Side-chain replacements in a minibinder against a CheX-like domain protein

The target was a chemotaxis phosphatase CheX-like domain-containing protein from Myxococcia.

Target sequence: MTEPLAPDVVKGFLDVVVRYLRSTVGLEAVVAAIGEPTFSPHTIAVALDFQGDVRGPVTWVFPRPIALELVRRLRCEPDPPPETATDGATELANILTGRASEVLERHGFHCEFGVPRLHSGALPVGIAVRMTTANGPIDVVLSMAQTPAERHG

Starting binder sequence: DEAVEEVEKLLRLMLKLVLLLFEGKEVKVDAVVFERDKEEKTVTVTITLKNVDDPDDEFEITLTVPEELLDKTKDVVKRVLKENFGDVEPKVVN

The two are predicted to dock like this:
Amino acid sequence: MTEPLAPDVVKGFLDVVVRYLRSTVGLEAVVAAIGEPTFSPHTIAVALDFQGDVRGPVTWVFPRPIALELVRRLRCEPDPPPETATDGATELANILTGRASEVLERHGFHCEFGVPRLHSGALPVGIAVRMTTANGPIDVVLSMAQTPAERHG
Amino acid sequence: DEAVEEVEKLLRLMLKLVLLLFEGKEVKVDAVVFERDKEEKTVTVTITLKNVDDPDDEFEITLTVPEELLDKTKDVVKRVLKENFGDVEPKVVN
């Protein structure tokens, strides 16, 4: 029987995300709320689907300025066109999910995730976490379920 | 009845995560506010927690429930918070 991610797993996941944003993107992020995320017309939502011992989507909601900052940094484009924000958001989601998935492996979960997809419509049910930044909030909705920890493959 | 049990399970999970995030800090409940949305027929509870030593260091927990669960959800929130922080007096905003 599957369950939501355990709190210590979620904390580990968030710690890695905060650390990556600080060290690589130069962005201080503070985990400031849990509950219902608020959509803004200036955000981009990106989902990745986990398979294996952890199943279901993680959905990221990025302010467009943060997505464009990633394009600036990773593609050496000092003034990226606004339409590249979706590329930035999908790449950031992929990187953050990949870095944070290492936490799942440390807890003994064997899982993979697919390519990022743009998300539209209502956000999935899950643990919704808001991280505040100087460039707007980053929300992540953890809709994944885990198998019991006693199994290993 | 099953809906209220699900709310309590979710609240306890979110609170455990918050306590892990605040590990090493003294935290108090600053406010518990229930806000009705008459159009959606829901109530959103917002629990505000603060670091006693740094009032700018705060955290929000939000839950949205159907309006018919308001009284039962108030009981659940009061009980869960009392276990961790002592008595709390919720406020309802119409």

All structures and outcomes described here were predicted by computation, and none was measured experimentally.

1. The first candidate changed the binder's glutamate 58 to arginine, at a third-strand position that only grazed the target's Ala32. It was predicted to bind comparably to the starting design, which remained the running best. Arginine grazed the same residue, and the binder's Leu13 gained contact with the target's Pro7. Position 58 probably lay too far toward the edge for its charge to matter.

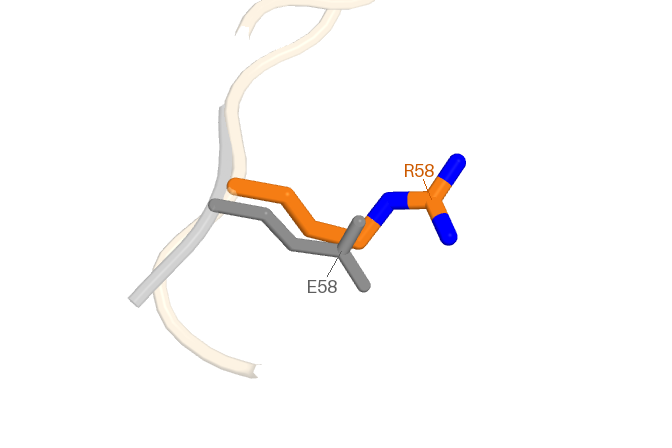
Glutamate 58 to arginine, with no target residue near enough to draw; close-ups show the old side chain in gray, the new in orange and target residues in blue. Throughout, dashed lines are the polar contacts of just the one model drawn; the text follows the consensus of the predictions, so the two can differ.

2. The next candidate combined leucine 20 to alanine, glutamate 58 to asparagine and phenylalanine 59 to tyrosine. Leu20, in the binder's first helix, had rested against the target's Pro7, Asp8 and Lys11, while Glu58 had brushed Ala32 and Phe59 had covered the strand from Val31 to Ile34. With these replacements, the binder was expected to bind worse. Ala20 hardly reached Pro7 and Lys11, Asn58 made no lasting contact, and Tyr59 retained only Val31. The binder's Leu21 lost the target's Val31, although its Val18 settled against Ile34 and its Glu23 formed a salt bridge with Lys11. Lost nonpolar surface at position 20 may have contributed, but no replacement was isolated.

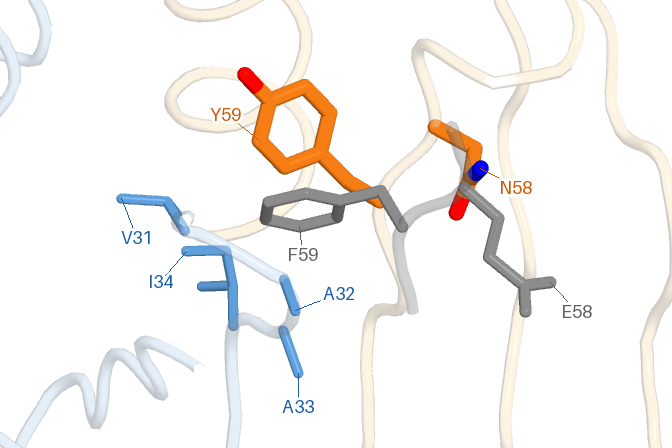
Phenylalanine 59 to tyrosine and glutamate 58 to asparagine, with the target's Val31, Ala32, Ala33 and Ile34.

3. Leucine 21 to phenylalanine altered a helix residue that had leaned on the target's Val31. Its predicted effect on binding was neutral. The ring kept Val31 and also reached the target's Lys11 and Leu14, suggesting that the site had room for a larger hydrophobic group but gained little from it.

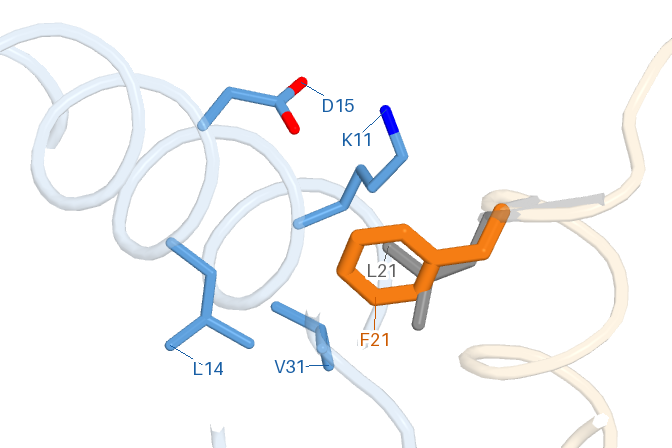
Leucine 21 to phenylalanine, with the target's Lys11, Leu14, Asp15 and Val31.

4. Leucine 21 to methionine was joined by phenylalanine 59 to serine and isoleucine 61 to arginine. The original residues had met the target's strand, Leu21 at Val31, Phe59 from Val31 to Ile34, and Ile61 lightly at Ile34. This candidate was predicted to be a far weaker binder than the running best, and it could not be placed reliably on the target. There were thus no new contacts to interpret, though putting polar and charged groups into a hydrophobic patch was a plausible cause.

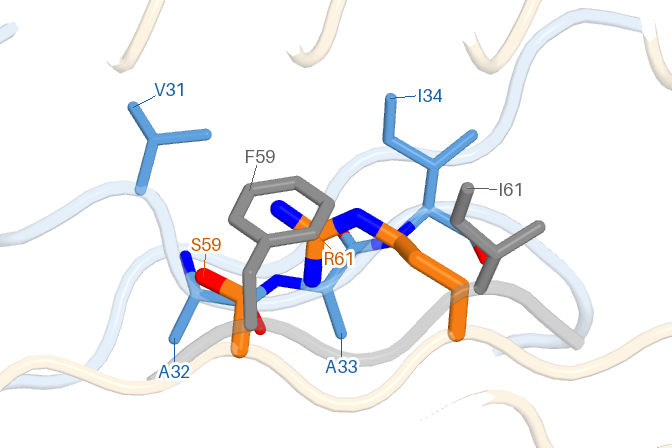
Phenylalanine 59 to serine and isoleucine 61 to arginine, laid onto the earlier design's pose, with the target's Val31 through Ile34.

5. This candidate carried leucine 13 to isoleucine, leucine 20 to tyrosine and leucine 21 to isoleucine, all in the first helix. Leu13 had touched the target's Pro4 and Ile127, Leu20 its Pro7, Asp8 and Lys11, and Leu21 its Val31. The modelled result was poorer binding. Ile13 exchanged Ile127 for Pro7, while Tyr20 and Ile21 kept their predecessors' partners, so the contacts offered little explanation. Isoleucine branches close to the backbone and may have suited the helix less well than leucine.

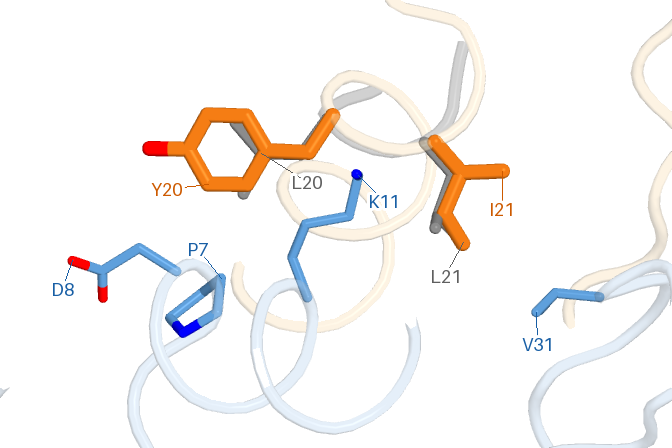
Leucine 20 to tyrosine and leucine 21 to isoleucine, with the target's Pro7, Asp8, Lys11 and Val31.

6. Leucine 21 to serine was tested with glutamate 58 to valine and glutamate 60 to leucine. Leu21 had contacted the target's Val31, Glu58 had skimmed Ala32, and Glu60 had made backbone hydrogen bonds with Ala32 and Ile34. The predicted effect was strongly unfavorable, and no dependable bound arrangement emerged. Since backbone bonds require no particular side chain, suspicion fell on the small, polar serine beside Val31, although the strand replacements could not be excluded.

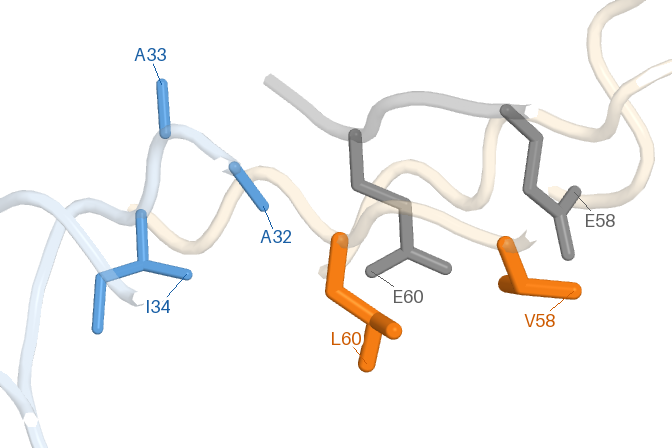
Glutamate 60 to leucine and glutamate 58 to valine, with the target's Ala32, Ala33 and Ile34.

7. Valine 18 to leucine enlarged a helix residue that had been in slight contact with the target's Ile34. The candidate was predicted to bind more weakly than the running best. Leu18 still only brushed Ile34, while the binder's Leu13 gained the target's Pro7 and its Leu21 gained Leu14. These contacts did not account for the decline; the longer side chain may have crowded the binder's own interior.

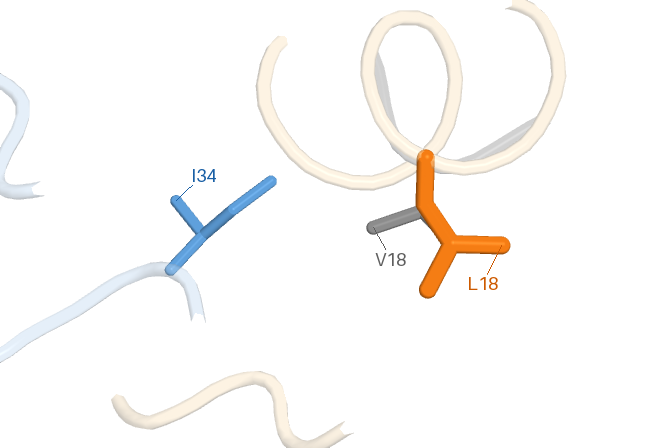
Valine 18 to leucine, with the target's Ile34.

8. Phenylalanine 59 to valine removed the ring that had lain across the target's Val31, Ala32, Ala33 and Ile34. With this replacement, the binder was expected to bind better, and the candidate became the running best. Valine touched the same residues only lightly, and the binder's neighboring Glu60 came to rest against Ala33. Valine favors strand conformations, and a compact hydrophobic side chain may have let the binder and target strands sit together more easily.

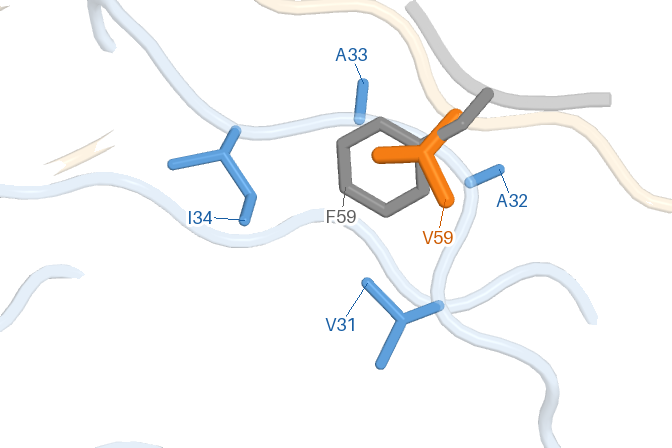
Phenylalanine 59 to valine, with the target's Val31 through Ile34.

9. On the Val59 background, leucine 17 to asparagine was combined with glutamate 60 to tyrosine and threonine 64 to lysine. Leu17 had nestled among the target's Pro7, Val10, Lys11 and Ile34. Glu60 had touched Ala33 and bonded to the Ala32 and Ile34 backbone, and Thr64 had grazed Glu36. The computed effect on binding was highly unfavorable. Asn17 kept only Pro7, whereas Tyr60 preserved the earlier contacts and Lys64 made a backbone hydrogen bond to Glu36. The binder's Leu20 also lost Lys11, and its Thr62 lost a hydrogen bond to the Glu36 backbone. A polar amide in the largely hydrophobic site of Leu17 seemed the likeliest cause.

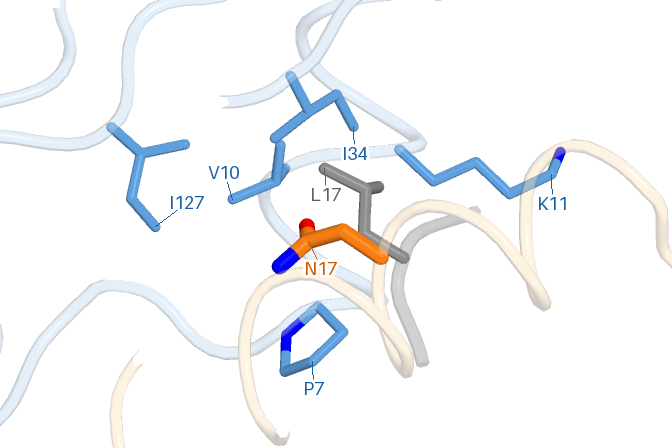
Leucine 17 to asparagine, with the target's Pro7, Val10, Lys11, Ile34 and Ile127.

10. Glutamate 5 to lysine reversed the charge of a helix residue that had no persistent contact with the target. Predicted binding was comparable to that of the running best. Lys5 likewise stayed clear of the target, which probably explained the indifference, although the binder's Leu17 lost Pro7 and its Glu60 lost Ala33.

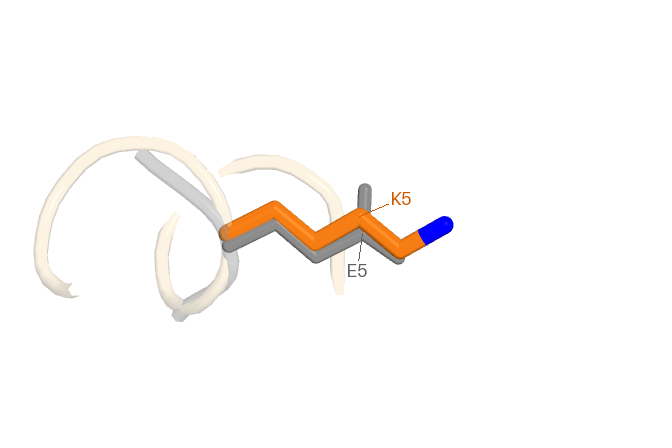
Glutamate 5 to lysine, with no target residue near enough to draw.

11. The next replacements were leucine 13 to methionine, leucine 17 to tryptophan and leucine 63 to aspartate. In the running best, Leu13 had touched the target's Pro4, Pro7 and Ile127, Leu17 had met Pro7, Val10, Lys11 and Ile34, and Leu63 had just reached Glu36. The binder was expected to bind much worse once these were made. Met13 lost Ile127, Trp17 extended to the target's Leu14 and Val31, and Asp63 brought a negative charge close to Glu36. Repulsion between the carboxylates may have been responsible, as may the bulk of tryptophan despite its wider reach.

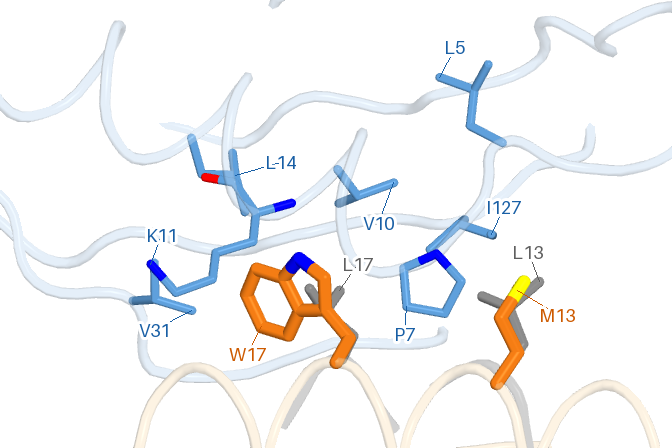
Leucine 17 to tryptophan and leucine 13 to methionine, with target residues including Pro7, Val10, Lys11, Leu14, Val31 and Ile127.

12. Leucine 10 to arginine was introduced with valine 59 to isoleucine and threonine 62 to isoleucine. Leu10 had lacked a stable target contact, Val59 had skimmed Val31 through Ile34, and Thr62 had hydrogen-bonded to the backbone of Ile34 and Glu36. The predicted effect was favorable, and all three replacements passed into the new running best. Arg10 lightly touched the target's Glu36 and Gly126, and Ile59 sat against Val31. Ile62 made backbone-to-backbone hydrogen bonds with both Ile34 and Glu36 and leaned on the latter. Longer strand pairing, firmer hydrophobic contact and a positive charge near Glu36 could each have helped, but their effects were not separated.

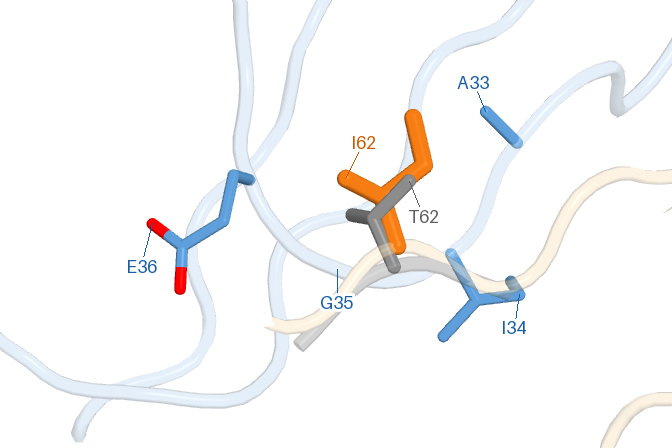
Threonine 62 to isoleucine, with the target's Ala33, Ile34, Gly35 and Glu36.

13. This design was then given leucine 13 to valine, leucine 17 to glutamate and isoleucine 62 to tryptophan. Leu13 had contacted the target's Pro4, Leu17 its Val10, Lys11 and Ile34, and Ile62 had paired with Ile34 and Glu36. The candidate was predicted to be far weaker than the running best. Val13 only grazed Ile127, and Glu17 lay among Pro7, Val10 and Ile34 while hydrogen-bonding to the Lys11 backbone. Trp62 spread over Ala33, Gly35, Glu36 and Pro37 but lost the backbone bond to Glu36. Among other shifts, the binder's Leu21 and Ile59 both lost Val31. Burial of a charge and disturbed strand pairing were both plausible costs.

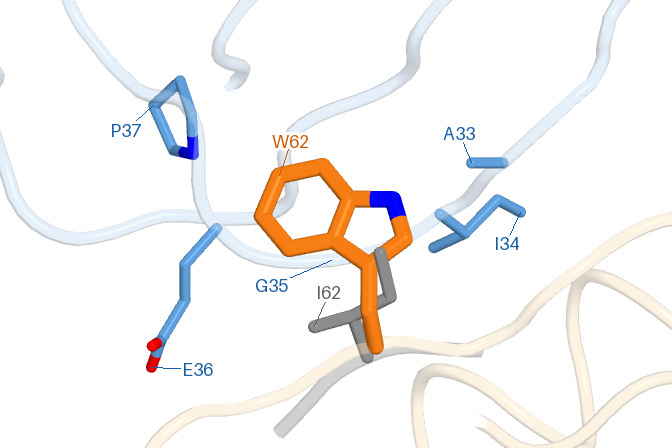
Isoleucine 62 to tryptophan, with the target's Ala33 through Pro37.

14. Glutamate 60 to asparagine changed the strand residue that had bonded to the target's Ala32 and Ile34 and rested on Ala33. The binder was expected to bind about equally well, and the running best stood. Asn60 gave up Ala33 but kept the backbone hydrogen bonds, which appeared to be the main contribution of this position.

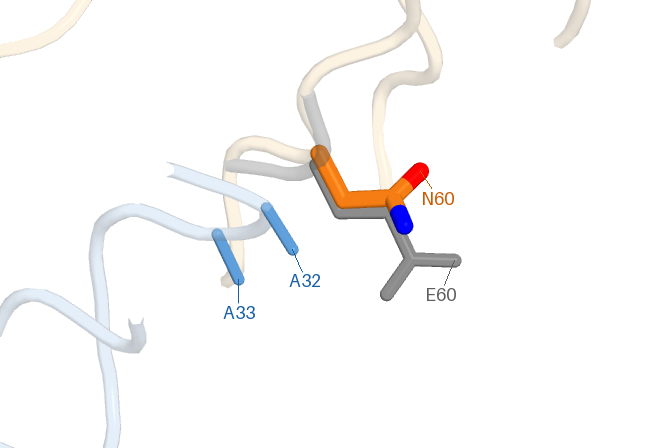
Glutamate 60 to asparagine, with the target's Ala32 and Ala33.

15. Leucine 17 to valine was combined with glutamate 60 to tryptophan and threonine 64 to lysine. Leu17 had touched the target's Val10, Lys11 and Ile34, Glu60 had paired along Ala32 to Ile34, and Thr64 had lain against Glu36. The computed effect was neutral, so none was carried forward. Val17 contacted Pro7, Val10 and Ile34, Trp60 and Lys64 kept their predecessors' contacts, and the binder's Met14 gained the target's Gly35. Candidate 9 had also carried an aromatic residue at 60 and lysine at 64, so this result strengthened the inference that Asn17 had been its problem, although the backgrounds differed.

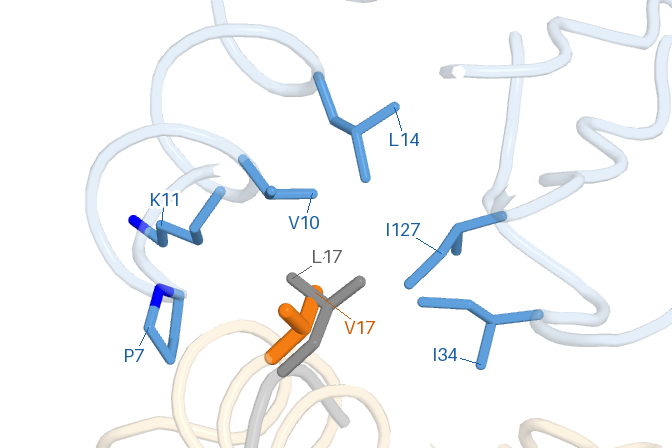
Leucine 17 to valine, with the target's Pro7, Val10, Lys11, Leu14, Ile34 and Ile127.

The best design overall was candidate 12, which differed from the start by leucine 10 to arginine, phenylalanine 59 to isoleucine and threonine 62 to isoleucine. It was predicted to bind far better than the starting design, with a confidently modelled interface.

Final binder sequence: DEAVEEVEKRLRLMLKLVLLLFEGKEVKVDAVVFERDKEEKTVTVTITLKNVDDPDDEIEIILTVPEELLDKTKDVVKRVLKENFGDVEPKVVN

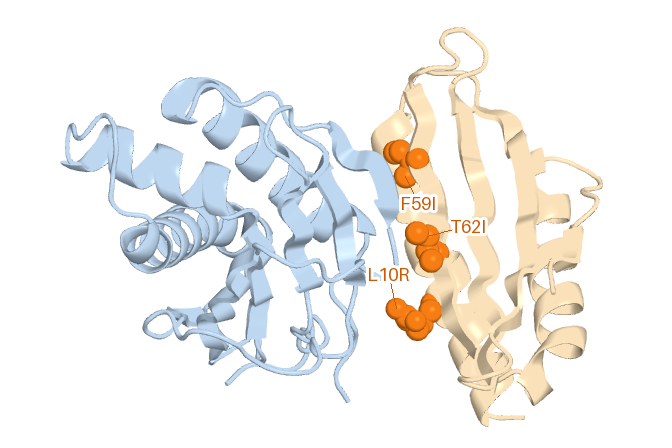
The whole final complex, with the target in pale blue, the binder in pale orange and the side chains that differ from the start as orange spheres.

Taken together, the predictions favored a binder that laid a hydrophobic helix face against the target and paired a strand with its Ala32 to Glu36 segment. On the binder's helix, Leu13, Lys16 and Leu20 covered the target's Pro4, Pro7, Asp8 and Lys11, while Met14 and Val18 met Ile34. Position 17, beside the target's Val10 and Ile34, suited a moderate aliphatic side chain such as leucine or valine. Position 21 accepted leucine or phenylalanine against Val31, and position 18 preferred valine to leucine.

On the binder's strand, the predictions favored valine or isoleucine at 59, near the target's Val31, and isoleucine at 62, which arrived together with Arg10. Position 60 contributed chiefly through its backbone and tolerated varied side chains, and charge mattered little at 5 and 58. The features to avoid, mostly inferred from combined replacements, were polar or charged residues at 17, 21, 59 and 61, alanine at 20, tryptophan at 17 or 62, and an acidic residue at 63 beside the target's Glu36.